# Ranking edits to a minibinder against a SnoaL-like protein

The target is a SnoaL-like protein from Roseobacteraceae.

Target sequence: MSEAKRIYQANLDAVSAAVVAGDFTKIRQHIAIPNMMSTTDSEIVMASVEEFDIVMMDFRSELLARGMVDYRRTCLEAHFVAGQSDMVAGRHRTEVILRNGATLPPYENHSVIMRIDDRWMGIWLQAIMDNTELQLLSPDIAAAQAEARRMLDRTGHRTA

Starting binder sequence: SVSEESEKILIELVRAAYARYRRDGPTEEVVDQFFEVKGIVDLYYLEGRVDDEEMRRLIEKIRR

A model of the two together, with the target as the first chain:
């Protein structure tokens, strides 16, 4: 297993354990703020601890409501970006294990982690999953950011 | 496909965004900058379909 893949997998494992445990302080030790995330139909930039914790709490609540007992993520591929020793990009598969022994349909993700202050921190993630099928991103926060961006576009279209 | 040079420039845009966040905090301008950088990163990793000229065009647009 390559060093990039070991780094990527270790980050996945730390975050997954923290999500299962509901330890948002530990999640924030492995995912950066700001953080850039998207699904197939939604996107968010989490720029504060408050936004971050709301999004992570909503996601965990969604998983628990579906019966989650484990949140397994497996690195499929990872590499150092442009030969940089402090940036790893890759892909992984997510499997949510339910208390009845079934799993939710697995989905793939692309993500980038960067070494920030001597910790490997997730900075960008794209989940190949509809947010309407599994709520990864808080709909209220995503909608508010989308509306704010539409308002900026309208004011930014004024002639100089 | 994207050249290694364009990839390095994208990395520097990411680093610059974090440096600005450290300096200024989560201002509206900093959040907007992260959305702009995100748009380029999304295209870079989305299906691998951004060519080098389009990547450079997007980078130049942000630098203005």
């Amino acid at each position: 297993m390559s060093e990039a893949k070991r780094i990527y997998q270790a980050n996945l494992d730390a975050v997954s354990a923290a999500v299962v445990a509901g330890d948002f302080t530990k999640i924030r030790q492995h995912i950066a703020i700001p953080n850039m995330m998207s699904t197939t139909d939604s996107e968010i930039v989490m720029a504060s601890v408050e936004e971050f914790d709301i999004v992570m709490m909503d996601f965990r609540s969604e998983l628990l409501a579906r019966g989650m007992v484990d949140y397994r993520r497996t690195c499929l591929e990872a590499h150092f970006v442009a030969g940089q020793s402090d940036m790893v990009a890759g892909r992984h598969r997510t499997e949510v294990i339910l208390r009845n022994g079934a799993t939710l349909p697995p989905y793939e993700n692309h993500s980038v982690i960067m070494r920030i202050d001597d910790r490997w921190m997730g900075i960008w993630l794209q989940a190949i999953m509809d947010n309407t099928e599994l709520q990864l991103l808080s709909p209220d926060i995503a909608a508010a950011q989308a509306e704010a961006r539409r308002m900026l576009d309208r004011t930014g279209h004024r002639t100089a | 496909s994207v050249s290694e040079e364009s990839e390095k420039i994208l990395i520097e845009l990411v680093r610059a965004a974090y440096a600005r966040y450290r300096r200024d905090g989560p201002t509206e301008e900093v959040v907007d900058q992260f959305f702009e950088v995100k748009g380029i990163v999304d295209l870079y990793y989305l299906e691998g379909r951004v060519d080098d000229e389009e990547m450079r065009r997007l980078i130049e647009k942000i630098r203005r």

All structures and binding outcomes here are computer predictions, not measurements.

## Trial 1: K38W

Binder Lys38, in helix 2, lies against target Met36 and Met37 and forms a salt bridge with target Glu43. What does tryptophan do in its place?

Prediction: The modelled interface deteriorates sharply, so the start remains the current lead. Trp38 contacts target Met36 and Trp124 and hydrogen-bonds to the target's Ile123 backbone, but the binder shifts. These contacts apparently cannot replace the charge pair.

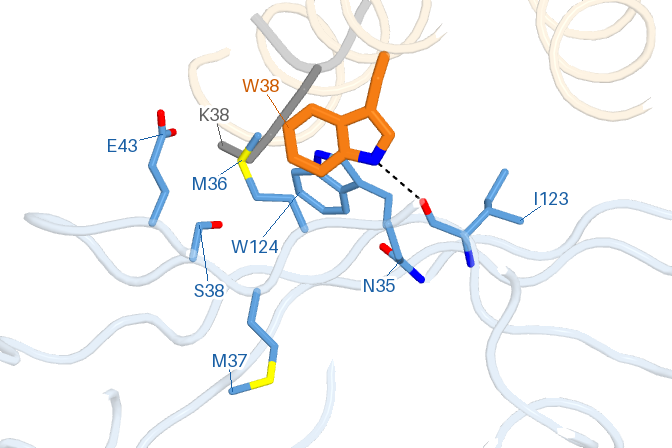
K38W, with the old side chain gray, the new one orange, and target residues including Met36, Glu43 and Trp124 blue. Each close-up shows one of several predicted models, with close polar atoms joined by dashes; the text counts only contacts that most of the models share.

## Trial 2: K38H

How does a smaller ring, histidine, compare with binder Lys38 and its bridge to target Glu43?

Prediction: This is a far poorer predicted binder. His38 also reaches target Trp124 and the Ile123 backbone, while binder Phe34 and Phe35 lose some packing. Both rings give up the salt bridge, which suggests that lysine's charge and reach matter.

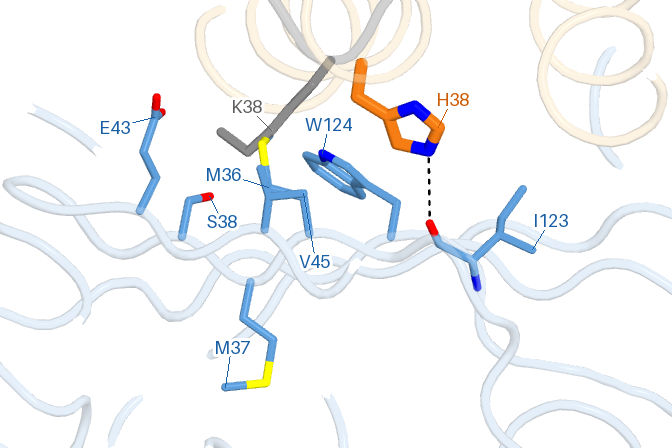
K38H near target Glu43, Ile123 and Trp124.

## Trial 3: V41K

Binder Val41, in helix 2, rests against target Trp124. What happens if it becomes lysine?

Prediction: The edit is expected to hurt badly. The model cannot place the binder reliably, so there are no new contacts to read. Burying a charge in a nonpolar patch is a plausible cause.

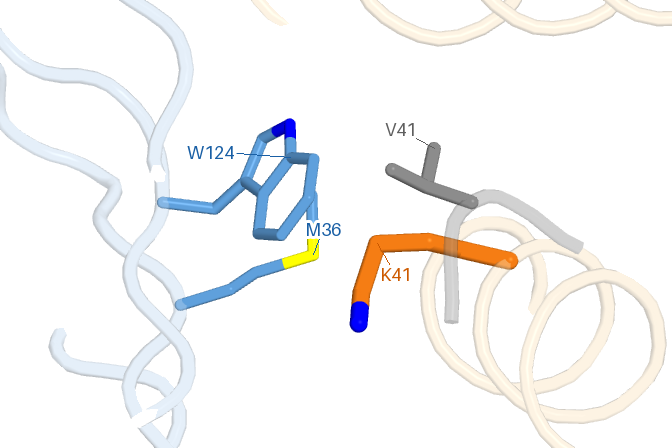
V41K with target Met36 and Trp124.

## Trial 4: F34R

Binder Phe34, in helix 2, sits among target Pro34, Met36 and Val45. How does arginine fare there?

Prediction: Arginine is predicted to be severely damaging, and no dependable arrangement of the complex emerges. These three nonpolar neighbors probably offer little to compensate a charged group for leaving water.

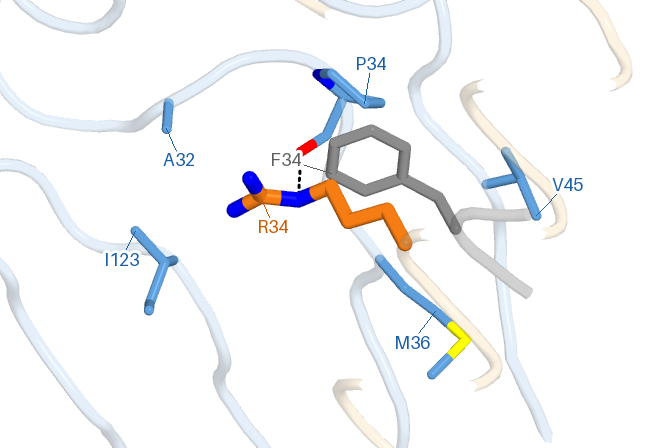
F34R with target Pro34, Met36 and Val45.

## Trial 5: V41L

Suppose binder Val41, beside target Trp124, grows by one carbon to leucine. What follows?

Prediction: The modelled interface improves, and this variant becomes the current lead. Leu41 touches target Met36 as well as Trp124. Elsewhere, binder Glu7 gains hydrogen bonds to target His79 and the Ala82 backbone, and binder Val14 meets target Met87. The longer nonpolar side chain likely fills the patch more completely.

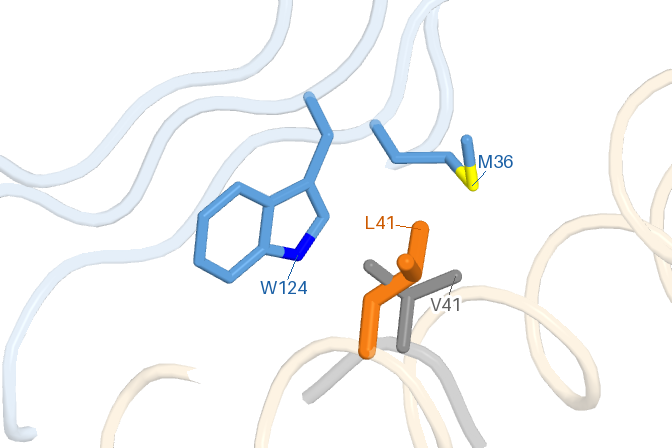
V41L beside target Met36 and Trp124.

## Trial 6: L41A

Binder Leu41 now spans target Met36 and Trp124. What is the effect of alanine here?

Prediction: The edit is predicted to diminish binding, so leucine stays. Ala41 still touches target Trp124 but falls short of Met36, supporting the idea that reaching both is useful.

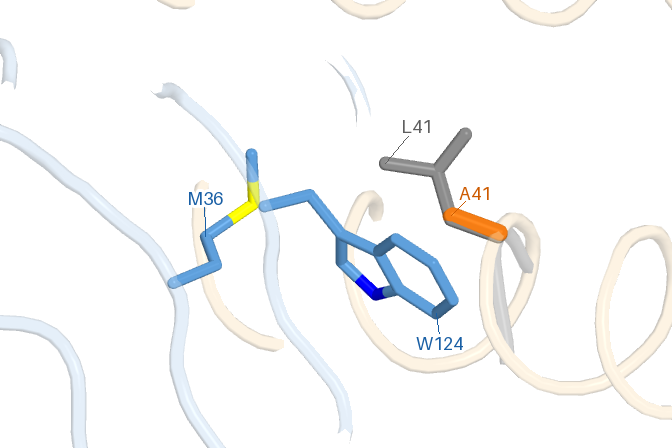
L41A beside target Met36 and Trp124.

## Trial 7: E4I

Binder Glu4, early in helix 1, only grazes target Ala82. How does swapping its charge for nonpolar isoleucine play out?

Prediction: The modelled interface is essentially unchanged, and the current lead keeps Glu4. Isoleucine makes the same glancing contact, probably too marginal for its chemistry to count.

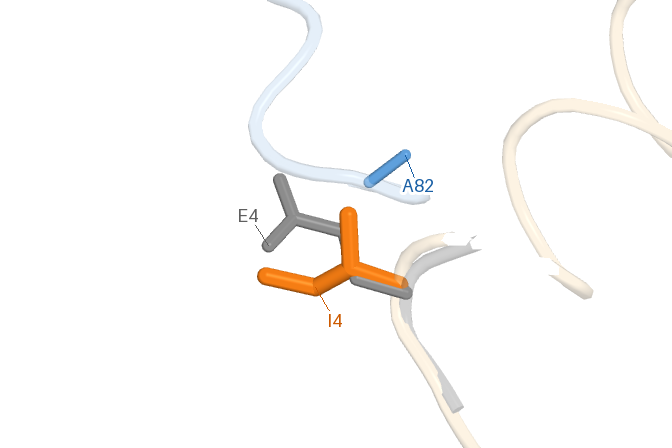
E4I near target Ala82.

## Trial 8: Y45V

Binder Tyr45, in helix 2, contacts target Ala89, Val112 and Trp124. What comes of exchanging its ring for valine?

Prediction: The edit is predicted to boost binding and joins V41L in the current lead. Binder Val45 lies against target His110 and Trp124. Binder Tyr44 now meets target Val81, and binder Tyr21 hydrogen-bonds to the target's Ala47 backbone, though binder Glu7 loses its bond to target His79. A compact side chain may let the helices settle more comfortably.

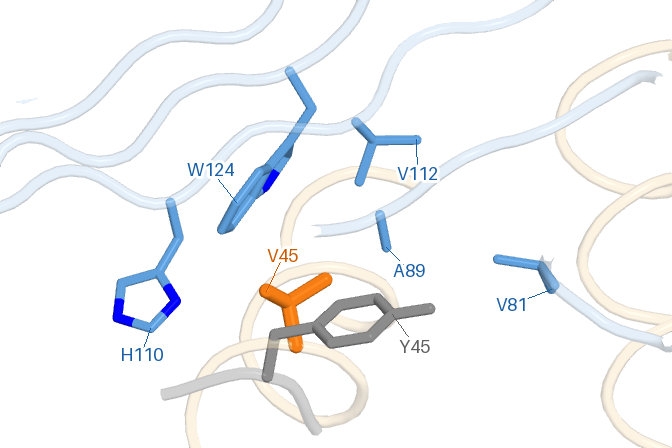
Y45V among target Ala89, His110, Val112 and Trp124.

## Trial 9: D32Q

Binder Asp32, in helix 2, touches target Leu152 and forms a salt bridge with target Arg158. What if neutral glutamine takes over?

Prediction: The edit is predicted to be tolerated, without benefit, and is not carried forward. Gln32 loses the bridge and only brushes target Leu152, while binder Arg15 gains a hydrogen bond to the target's Arg115 backbone. This particular charge pair seems dispensable.

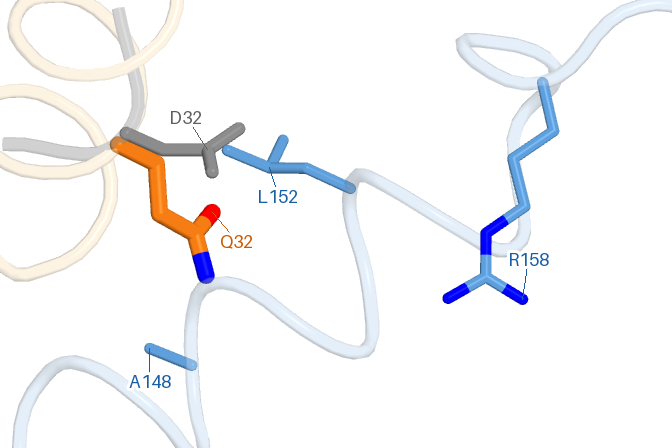
D32Q near target Leu152 and Arg158.

## Trial 10: L43R

Binder Leu43, in helix 2, makes no lasting contact with the target. What should we expect from arginine?

Prediction: Arginine is predicted to be advantageous and enters the current lead. It has no consistent target partner either, but contacts appear elsewhere: binder Lys8 with target Gln84, binder Arg15 with the target's Arg115 backbone, and binder Lys38 with target Met37. Direct contacts do not explain the gain; perhaps a charged residue better suits an exposed position.

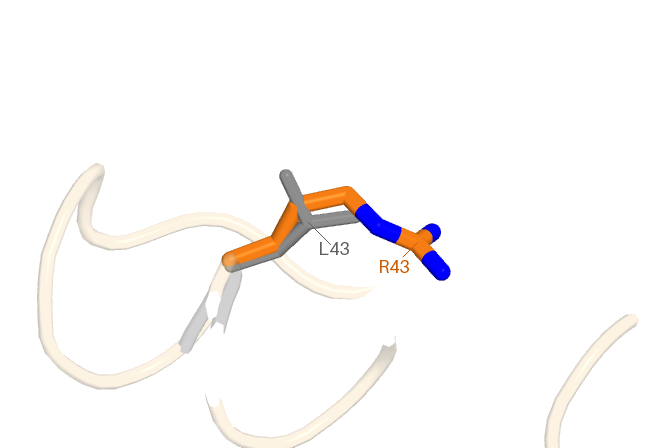
L43R, with no target residue close enough to be drawn.

## Trial 11: K8S

Binder Lys8, in helix 1, leans on target Gln84. How does a short, polar serine compare?

Prediction: The two are comparable predicted binders, and Lys8 stays. Ser8 hydrogen-bonds to target Gln84, which also gains a contact with binder Ile11. One modest interaction appears to substitute for another.

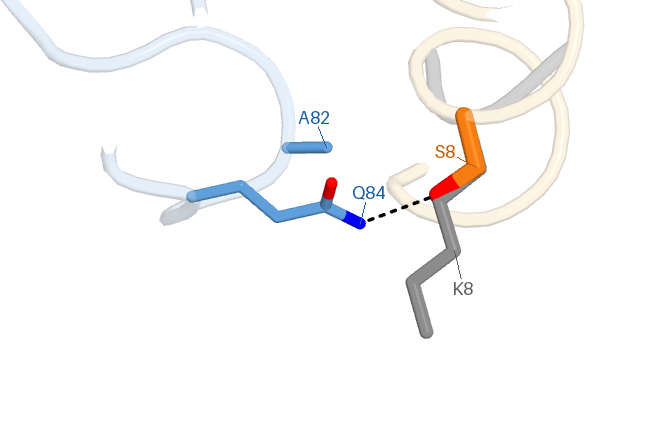
K8S near target Ala82 and Gln84.

## Trial 12: V37W

Binder Val37, in helix 2, touches target Met36. What does the much larger tryptophan do here?

Prediction: The edit is expected to hurt and is dropped. Trp37 still contacts target Met36, and binder Leu41 gains target Val112. However, binder Lys8, Tyr18 and Lys38 lose their packing against target Gln84, Met114 and Met37, respectively. The added bulk may disturb the fit across both helices.

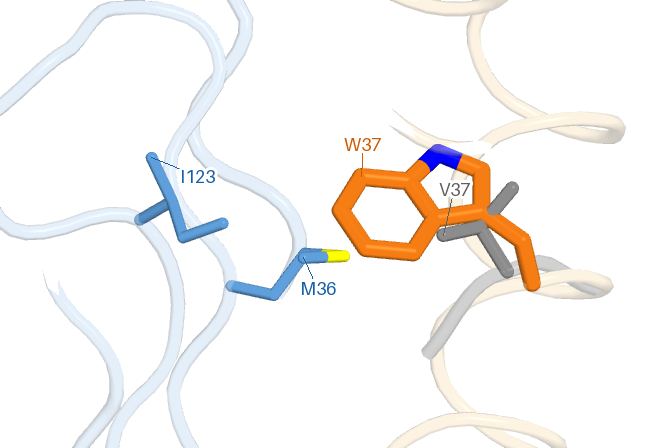
V37W beside target Met36 and Ile123.

## Trial 13: R15V

Binder Arg15, in helix 1, has three target partners: Asp86 through a salt bridge, Met114 through packing, and the Arg115 backbone through a hydrogen bond. What happens with valine?

Prediction: Modelled binding holds about level, and the current lead is unchanged. Val15 retains only a faint contact with target Met114, and binder Lys8 loses target Gln84. The contacts do not explain why so little changes, although exposed polar interactions often add little because water competes for them.

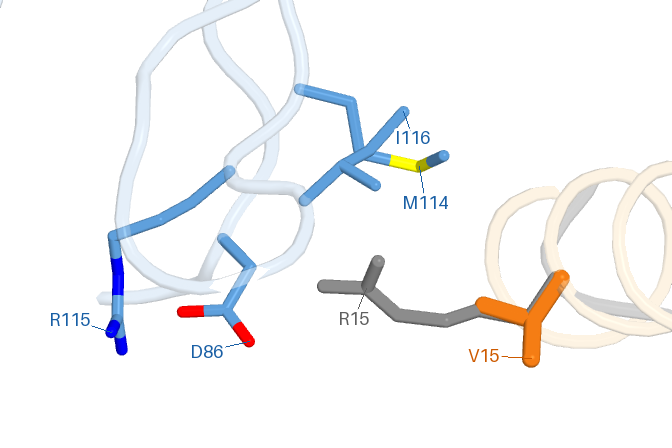
R15V near target Asp86, Met114 and Arg115.

## Trial 14: L41P

Consider binder Leu41 again, against target Met36 and Trp124. How does proline behave at this position?

Prediction: Proline is predicted to diminish binding drastically, leaving the binder's placement uncertain. It lacks the backbone hydrogen needed for helical hydrogen bonding, so distortion of helix 2 probably explains why it fares worse than alanine.

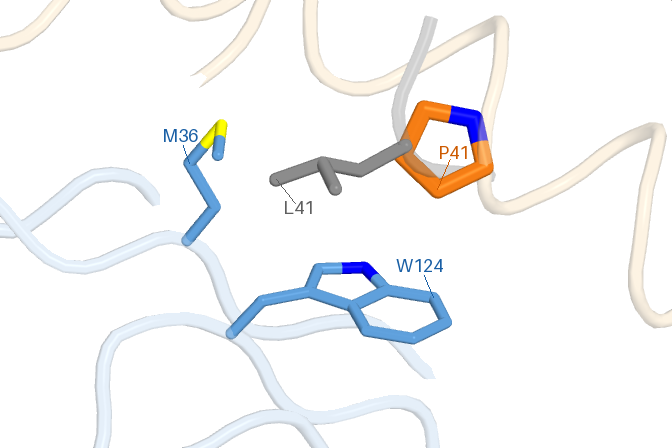
L41P with target Met36 and Trp124.

## Trial 15: F34I

The ring of binder Phe34 contacts target Pro34, Met36 and Val45. What changes with a branched isoleucine?

Prediction: Isoleucine is predicted to be tolerated, though the current lead retains phenylalanine. Ile34 keeps all three partners. Binder Tyr18 gains packing with target Ile116 and binder Tyr21 with target Ala47, while binder Val37 loses target Met36. Taken with F34R, this suggests that nonpolar character matters more than aromaticity here.

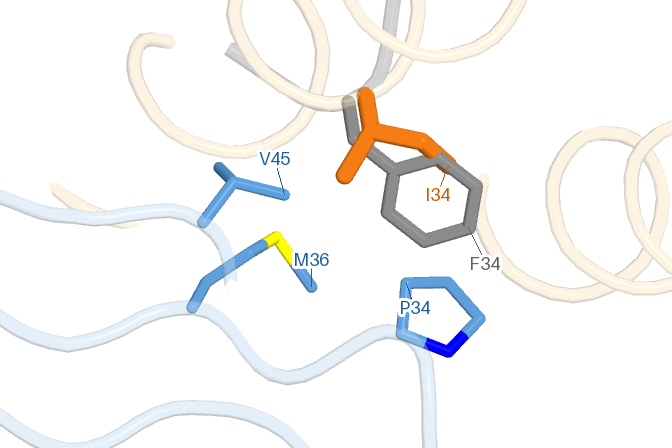
F34I among target Pro34, Met36 and Val45.

## Trial 16: R15K

Binder Arg15 engages target Asp86, Met114 and Arg115. Where does lysine, with the same charge, rank?

Prediction: It is expected neither to help nor to hurt, so arginine remains. Lys15 keeps the salt bridge to target Asp86 but gives up the other two partners. Since valine does about as well, charge seems optional here.

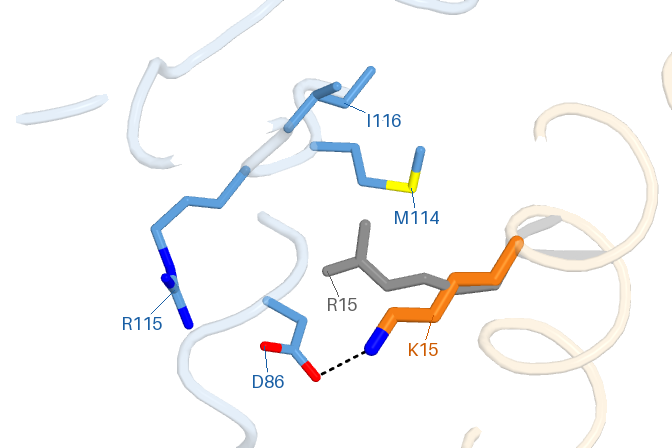
R15K near target Asp86, Met114 and Arg115.

## Trial 17: V14M

Binder Val14, in helix 1, nestles against target Met87 and Met114. What does a longer, flexible methionine do?

Prediction: The modelled interface is about as good as before, and Val14 stays. Met14 contacts target Met114 and Ile123, while binder Leu10 picks up target Met87. The nonpolar packing appears to be redistributed with no net gain.

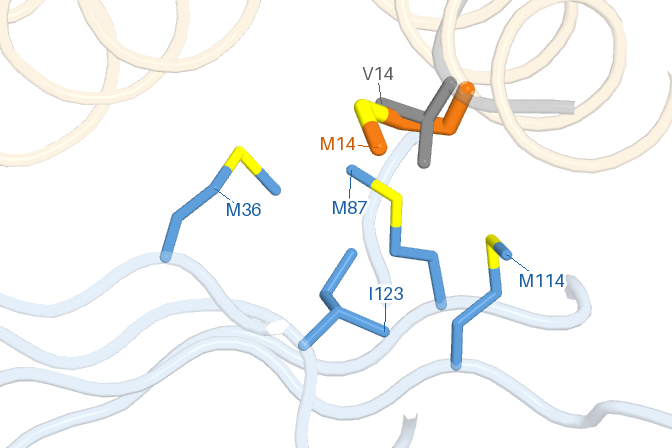
V14M among target Met87, Met114 and Ile123.

## The resulting design

The best design overall carries V41L+L43R+Y45V and is a far better predicted binder than the start, with a confidently modelled interface.

Final binder sequence: SVSEESEKILIELVRAAYARYRRDGPTEEVVDQFFEVKGILDRYVLEGRVDDEEMRRLIEKIRR

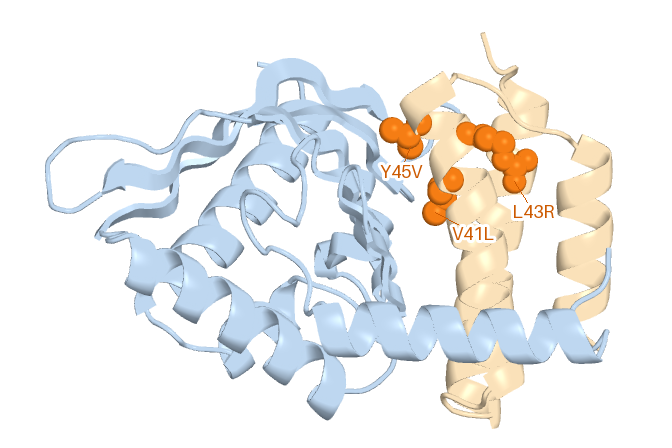
The final complex, with the target pale blue, the binder pale orange, and the side chains of V41L+L43R+Y45V as orange spheres.

## What does this target want from a binder?

The predictions favor a well-fitted nonpolar face on helix 2, covering target Pro34, Met36, Val45 and Trp124. On the binder, that means phenylalanine or isoleucine at position 34, leucine at 41, and valine rather than the large aromatics tried at 37 and 45. They also favor lysine at binder position 38, paired with target Glu43, and arginine over leucine at binder position 43, away from the interface.

Binder Ile11, Tyr18, Tyr21 and Phe35 contribute further modelled packing, but no trial tests their preferences. Binder positions 4, 8, 14, 15 and 32 accept the edits tried, even some that remove a salt bridge.

The predictions argue against a positive charge at binder position 34 or 41, alanine or proline at 41, tryptophan at 37, and either histidine or tryptophan in place of Lys38.